Side-chain replacements in a minibinder against an XRE family regulator

The target was an XRE family transcriptional regulator from Burkholderiales.

Target sequence: MNNLPLLGGAVNGPSFLPVDEVAKCLTYREIVRLSWAHRRVKGMTQRTLAELIGCYPSHVSDYLQSDDKPARRDLPAQRLGEWASAVGNWGVQQWLNRQANLTIMEEVIAQRAA

Starting binder sequence: SDERFDRHLEMVKEMMEGMDPEMKKQFFDMQFGSVEELAEYGVDPAIVQERKDKIQALKDEMMAQ

Computed backbone of the complex, before any changes:
């Protein structure tokens, strides 16, 4: 989305990430990192992001670390809306929705409905 | 199960908090698409329609706000 809606729409609201990129993420932490990588403002620092979502910068650093150690903090559900607004995409919400749908489909396949 | 789908819809409602109306409409379109995908796996068309009706009812409720 590279142009503003002229009337009645949200200006610069978050956009959806490409479905195929979201689908490649196997874990919650992977989609959080992808969402950050697609941030609308490439110059935004982790400190600024932390300020926008209401947490310490060390928490944002934890969310983004690729080592996925158990002690790393995860982006909590209560900050998802602020995260999306700050980075400019709904990637995390898209992934969560996809995971729930996949679980539903696995149940269908196991019941041999096809 | 129906219970799992109903819980999914409650999560969808929560996920859309903070979305403007245009984004909510797009997110609902994604929900309809996910349900249509079930038909490709042989789910009874009556079940697919029932789930679409639930999505539509939620959409009507939330877009009236």
């Amino acid at each position: 989305m590279n142009n503003l809606p002229l009337l009645g729409g949200a200006v610069n609201g978050p956009s959806f990430l490409p479905v195929d990129e979201v689908a490649k993420c196997l874990t919650y932490r992977e989609i959080v990192r992808l969402s950050w990588a697609h941030r609308r403002v490439k110059g935004m620092t982790q400190r600024t992001l932390a300020e926008l979502i209401g947490c310490y910068p060390s928490h944002v650093s934890d969310y983004l670390q690729s080592d996925d150690k158990p002690a790393r903090r995860d982006l909590p559900a209560q900050r998802l809306g602020e995260w999306a607004s700050a980075v400019g995409n709904w990637g995390v919400q898209q992934w969560l929705n996809r995971q729930a749908n996949l679980t539903i489909m696995e149940e269908v396949i196991a019941q041999r409905a096809a | 199960s129906d219970e799992r789908f109903d819980r999914h819809l409650e999560m969808v409602k929560e996920m859309m908090e903070g979305m403007d109306p245009e984004m909510k409409k797009q997110f609902f379109d994604m929900q309809f698409g996910s349900v249509e995908e079930l038909a490709e796996y042989g789910v009874d068309p009556a079940i697919v329609q029932e789930r679409k009706d639930k999505i539509q009812a939620l959409k009507d409720e939330m877009m009236a706000q």

All structures and binding effects described here came from computation, not experiment.

The first mutant, H8Y, showed poorer predicted binding than its parent, the starting design. In the binder's first helix, His8 had hydrogen-bonded to target Asn97 and rested against Asn97, Ala100 and Ile104. With tyrosine there, the binder could not be placed reliably, perhaps because the larger ring did not fit this arrangement of the two proteins.

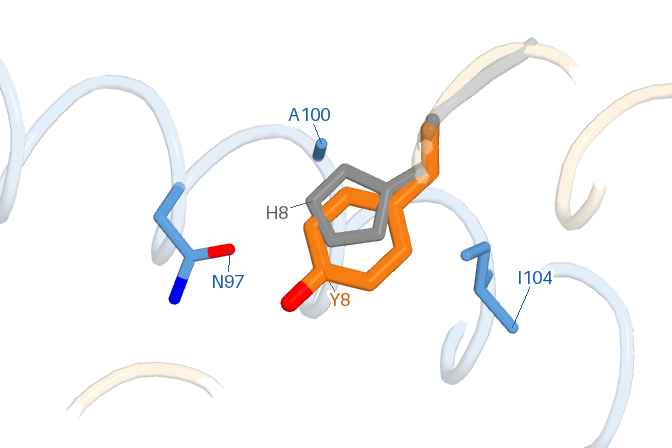
H8Y is overlaid on the parent's pose beside target Asn97, Ala100 and Ile104, with the old side chain gray, the new one orange and target residues blue. Here and below, any dashes link polar atoms that lie close in one sampled model; the text goes by what most predictions agree on, which may be fewer bonds.

Between the parent and a mutant combining H8Y with E17N, the better predicted binder was the parent. Binder Glu17, in a loop, had made no steady contact with the target, and replacing it did not rescue the tyrosine: the docking remained uncertain.

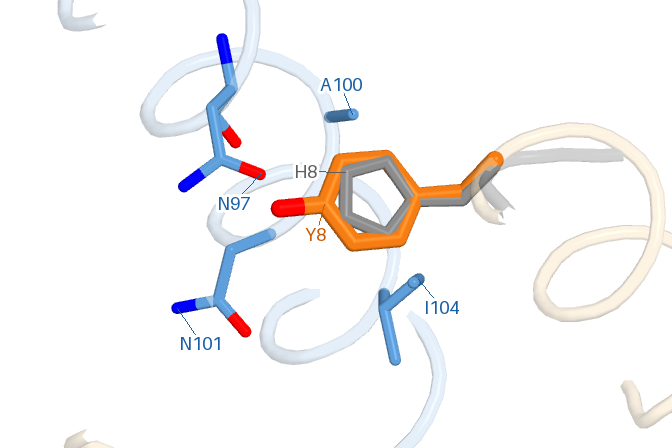
H8Y is overlaid on the parent's pose near target Asn97, Ala100, Asn101 and Ile104.

With E22K and F27L applied in the second helix, predicted binding was reduced. Binder Glu22 had lacked a steady partner, whereas Phe27 had lain against target Phe16, Gln93 and Asn97. Losing the ring seemed the likelier cause, but the replacements came together and left no trustworthy complex to inspect.

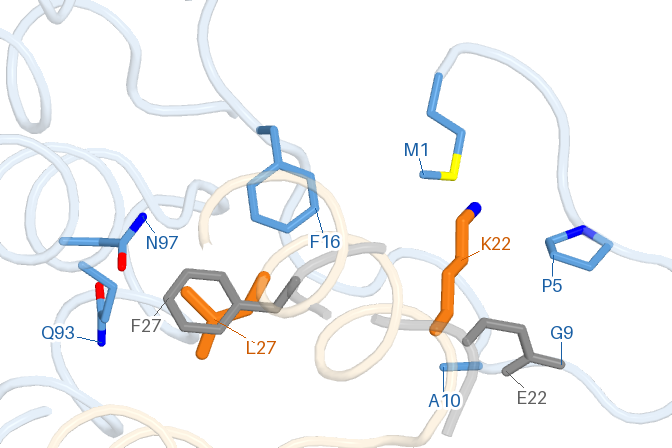
F27L and E22K are overlaid on the parent's pose, with target residues including Phe16, Gln93 and Asn97.

Relative to the parent, S1R made a poorer predicted binder. The binder's N-terminal Ser1 had formed a backbone hydrogen bond with target Glu107. Arginine could in principle pair with that acid, but no clear binding mode emerged, and the contacts did not explain the loss.

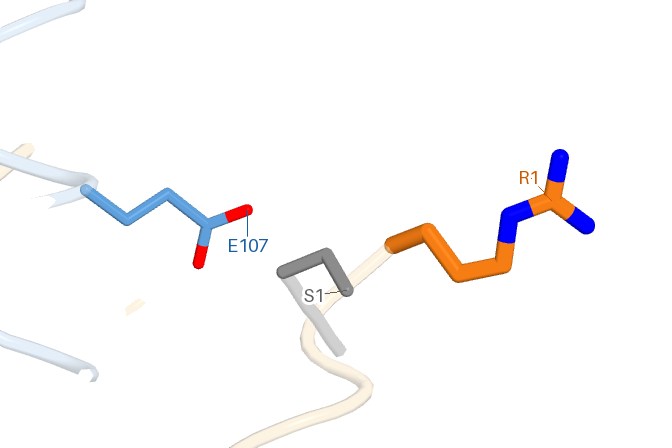
S1R is overlaid on the parent's pose beside target Glu107.

For M19R with S34L, binding was expected to fall. The binder's loop residue Met19 had leaned on target Trp90, and its second-helix Ser34 on target Asn101. One replacement put a charge in a hydrophobic contact and the other put nonpolar bulk beside an amide. Either might have accounted for the mutant's uncertain placement.

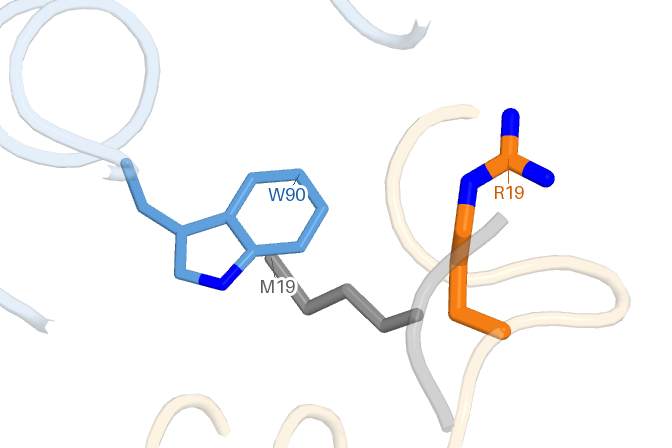
M19R is overlaid on the parent's pose beside target Trp90.

With F27I present, the binder's hold was predicted to loosen. No dependable pose remained once binder Phe27 alone was replaced. Isoleucine is also hydrophobic, so the surface formed by target Phe16, Gln93 and Asn97 probably favored the flat shape or longer reach of phenylalanine.

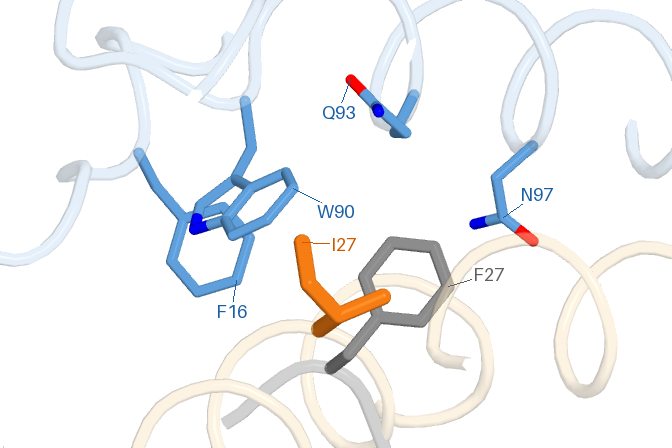
F27I is overlaid on the parent's pose among target Phe16, Trp90, Gln93 and Asn97.

The R51M mutant showed weaker modelled binding. Arg51, in the binder's third helix, had only grazed target Ile104. Methionine might seem a reasonable neighbor for isoleucine, yet the complex became uncertain, an effect that so faint a contact did not explain.

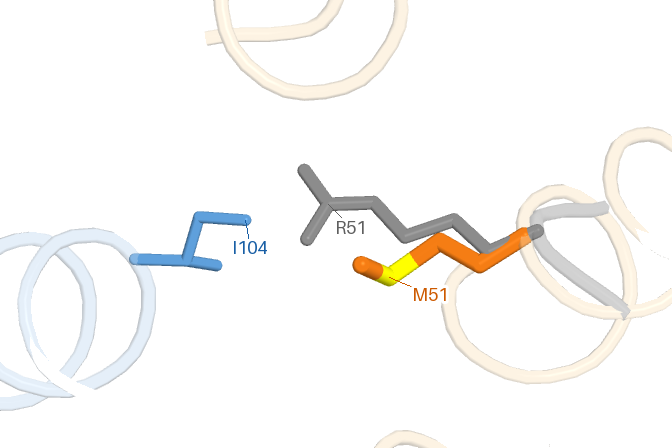
R51M is overlaid on the parent's pose beside target Ile104.

Of the parent and the F27Y mutant, the prediction favored the parent. Tyrosine kept the binder's ring and added only a hydroxyl, but gave no reliable docking. Taken with the isoleucine and leucine mutants, this suggested that the site near target Phe16 preferred an aromatic ring without a polar tip.

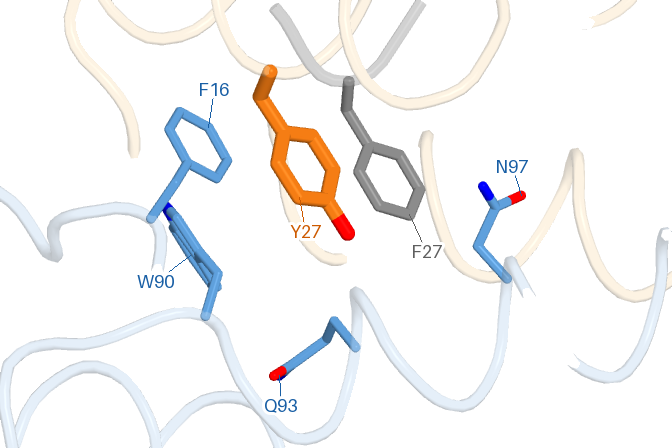
F27Y is shown with target Phe16, Trp90, Gln93 and Asn97.

With M30G and L38M applied in the second helix, computed binding was reduced. Binder Met30 had touched target Phe16 and Gln94, and binder Leu38 had touched target Met105. Glycine removes a side chain and tends to destabilize helices, a plausible cause, although the unresolved complex left the replacements' roles inseparable.

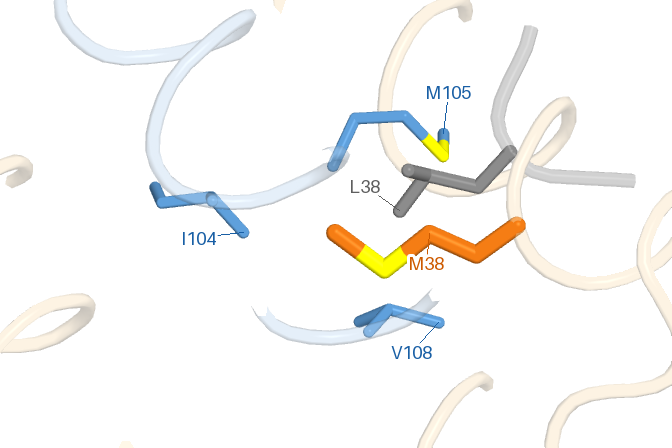
L38M is shown with target Ile104, Met105 and Val108.

Compared with the parent, still the starting design, G18F with S34T gave a poorer predicted binder. Binder Gly18 had brushed target Trp90, and binder Ser34 had met target Asn101. The mutant found no convincing position. The loop may have needed glycine's flexibility, or branched threonine may have suited the helix poorly.

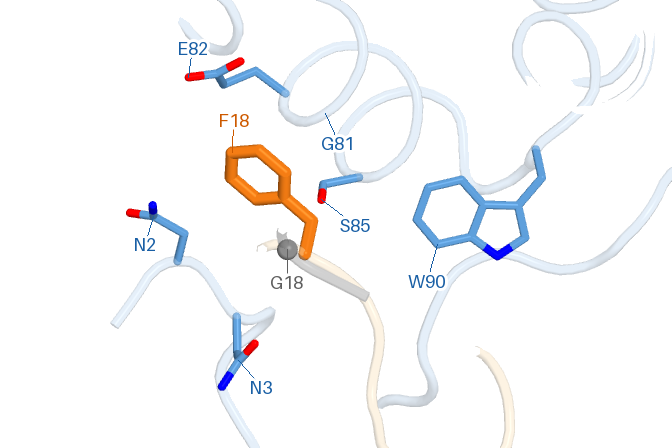
G18F is shown with target residues including Gly81, Glu82, Ser85 and Trp90.

For K13R with Q31I, binding was expected to rise sharply, and this mutant became the parent. Binder position 13, in the first helix, had no steady target contact before or after. In the second helix, Gln31 had hydrogen-bonded to target Asn97, which Ile31 only skimmed. The binder shifted: its Met11 now met target Leu96, its Glu14 met Ala77 and its Met15 met Leu80, while its His8 left Ile104. Giving up a hydrogen bond may have allowed better hydrophobic packing along the first helix, though neither replacement was tested alone.

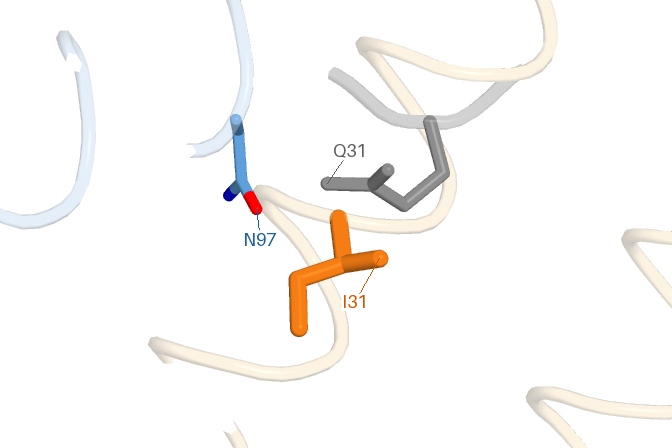
Q31I is shown beside target Asn97.

Once E17N was added, the binder's hold was predicted to tighten, and the replacement was carried forward. In the shifted pose, the binder's loop residue Glu17 had lain at the fringe of target Gln78, Gly81 and Glu82. Asn17 hydrogen-bonded to the Gln78 backbone, and binder Tyr41 gained a backbone hydrogen bond with target Arg112. A short neutral amide plausibly suited this spot better than an acid close to Glu82.

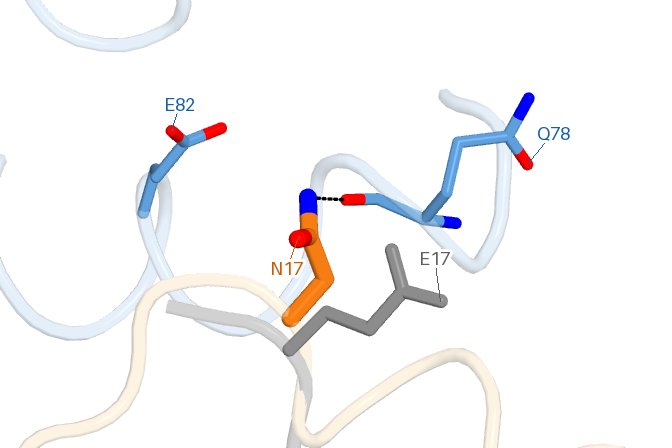
E17N is shown with target Gln78 and Glu82.

The I31M mutant showed far poorer predicted binding. Binder Ile31 had hardly touched target Asn97, yet methionine left the complex poorly defined. Hydrophobicity alone thus seemed insufficient. Since glutamine and methionine are both longer and more flexible, isoleucine's compact branched shape may have supported the shifted pose.

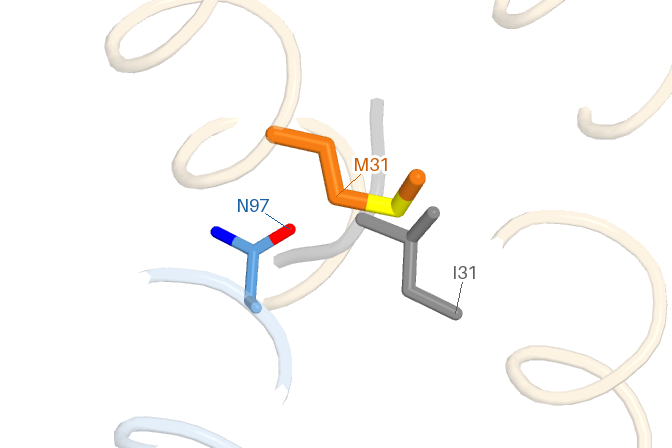
I31M is shown beside target Asn97.

Of the parent and the I47H mutant, neither was clearly the better predicted binder, so the parent stayed. In the binder's third helix, histidine lay against target Ile104 as isoleucine had, although binder Met30 lost contact with target Gln94. The position appeared to tolerate a more polar side chain that preserved the packing.

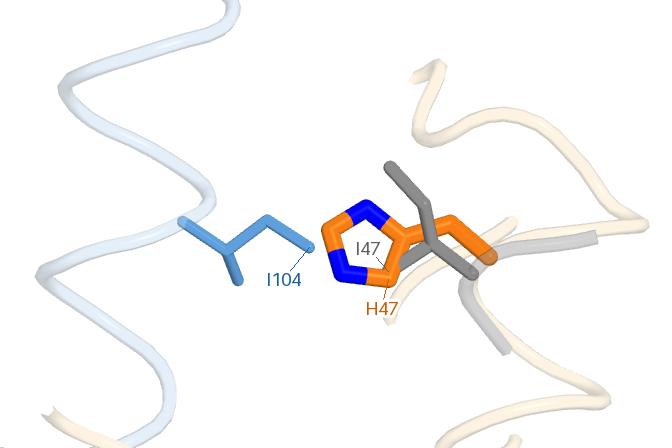
I47H is shown beside target Ile104.

With H8Y applied to this parent, predicted binding was enhanced, and the mutant became the new parent. Like histidine, binder Tyr8 contacted target Leu96, Asn97 and Ala100 and hydrogen-bonded to Asn97. Elsewhere, binder Met30 lost target Gln93. These contacts did not explain the gain, although the larger ring may have filled the site better after the shift. The same replacement had hurt the starting design, so its value depended on the surrounding sequence.

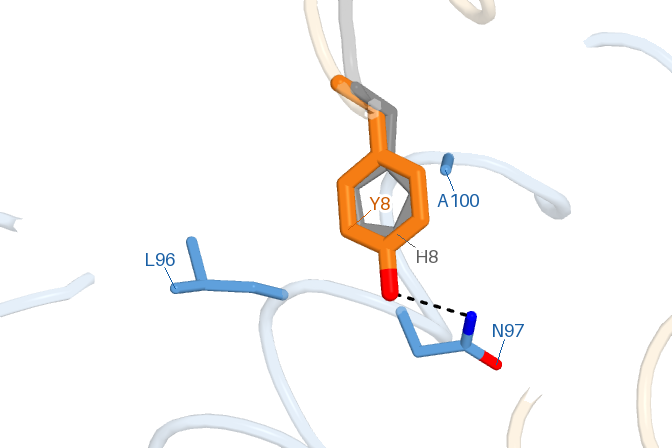
H8Y is shown with target Leu96, Asn97 and Ala100.

Relative to that parent, Y8I with N17S made a far poorer predicted binder. Binder Ile8 scarcely reached target Ala100 and lost tyrosine's packing and its hydrogen bond to Asn97. Binder Ser17 brushed target Gln78, Gly81 and Glu82, which was all Asn17 had done in this parent. Among other adjustments, binder Arg4 traded its hydrogen bond to target Thr103 for a salt bridge with Glu107. The lost ring was the likelier cause, though it was not isolated.

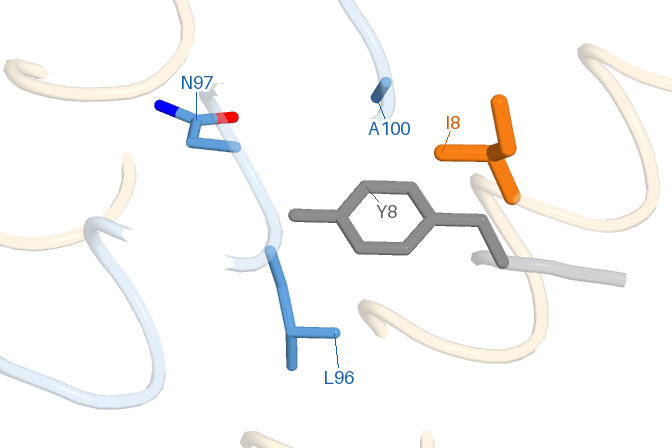
Y8I is shown with target Leu96, Asn97 and Ala100.

For M23S, binding was expected to fall steeply. Met23, in the binder's second helix, had spanned target Pro14, Ser85 and Trp90, whereas serine reached only Trp90. Binder Arg51 also lost its hydrogen bond to the backbone of target Ala100 and settled against Ile104. A small polar side chain presumably left this patch underfilled.

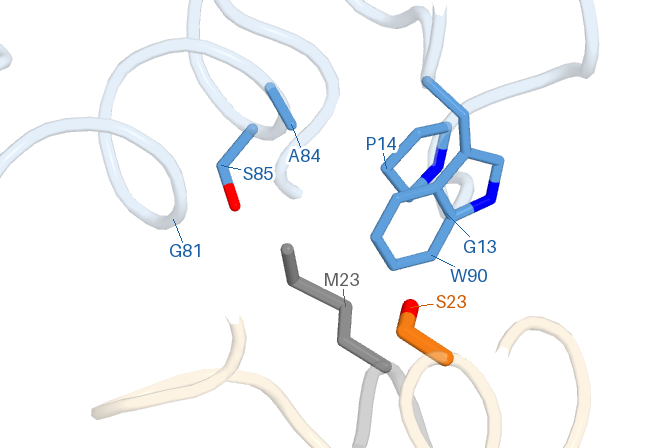
M23S is shown with target residues including Pro14, Ser85 and Trp90.

With E14K and M15L both present in the first helix, the binder's hold was predicted to loosen greatly. Binder Lys14 lost the contact glutamate had made with target Ala77. Binder Met15 had nestled against target Leu80 and Leu96, with a backbone-to-backbone hydrogen bond to Gly81, but leucine sat against Gln93, Leu96 and Asn97 instead. Binder Met23, Gln26 and Leu38 also lost interactions with target Ser85, Trp90 and Ile104, respectively. Either replacement could have unseated the helices.

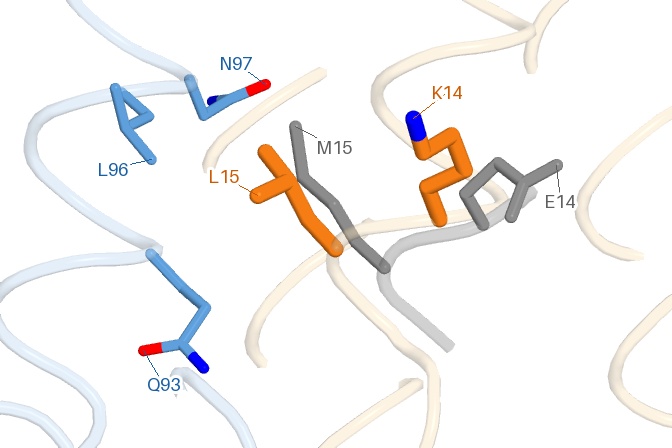
M15L and E14K are shown with target Gln93, Leu96 and Asn97, with the parent overlaid on the mutant's pose.

The mutant carrying E14Y and D20N showed essentially unchanged predicted binding and was not kept. Binder Tyr14 rested on target Ala77 as glutamate had, while loop residue Asn20 gave up aspartate's marginal contact with target Met1. This suggested that a negative charge at binder position 14 was dispensable.

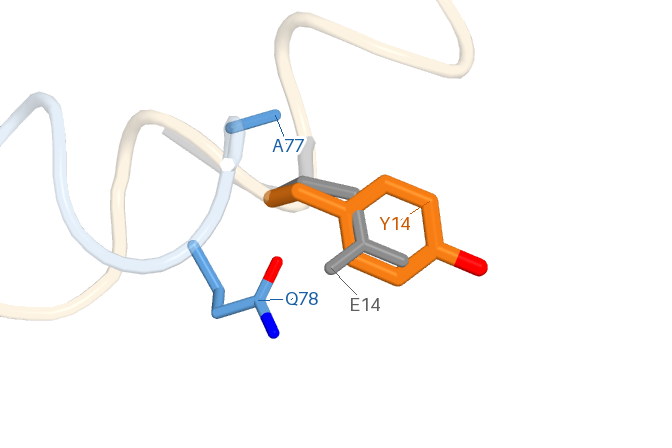
E14Y is shown with target Ala77 and Gln78.

The best design overall carried H8Y, K13R, E17N and Q31I. It had a confidently modelled interface and was predicted to bind far better than the start.

Final binder sequence: SDERFDRYLEMVREMMNGMDPEMKKQFFDMIFGSVEELAEYGVDPAIVQERKDKIQALKDEMMAQ

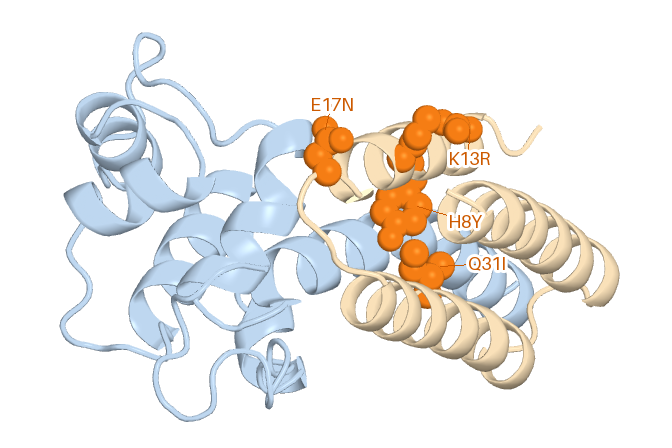
The whole final complex is shown with the target pale blue, the binder pale orange and side chains that differ from the start as orange spheres.

Taken together, the predictions favored aromatic and long hydrophobic side chains laid along the target's helices. On the binder's first helix, that meant Tyr8 against target Leu96, Asn97 and Ala100 once the pose had shifted, with Met11 on target Leu96 and Met15 on Leu80 and Leu96. Binder Met19, Met23 and Phe27 gathered around target Trp90, while binder Leu38, Tyr41, Val43 and Ile47 covered target Ile104, Met105 and Val108. Polar binder residues supplied hydrogen bonds, including Gln26 to target Trp90, Ser34 to Asn97 and Asn101, and Arg51 to Ala100 and Asn101.

The predictions also favored compact isoleucine at binder position 31 and, in the shifted pose, neutral asparagine at 17, while positions 14 and 47 accepted alternatives that kept their packing. They disfavored shrinking Met23, placing methionine at 31 and, in the starting design, replacing Ser1, Phe27 or Arg51. Paired replacements argued more tentatively against isoleucine at 8, lysine at 14, leucine at 15 and glycine at 30.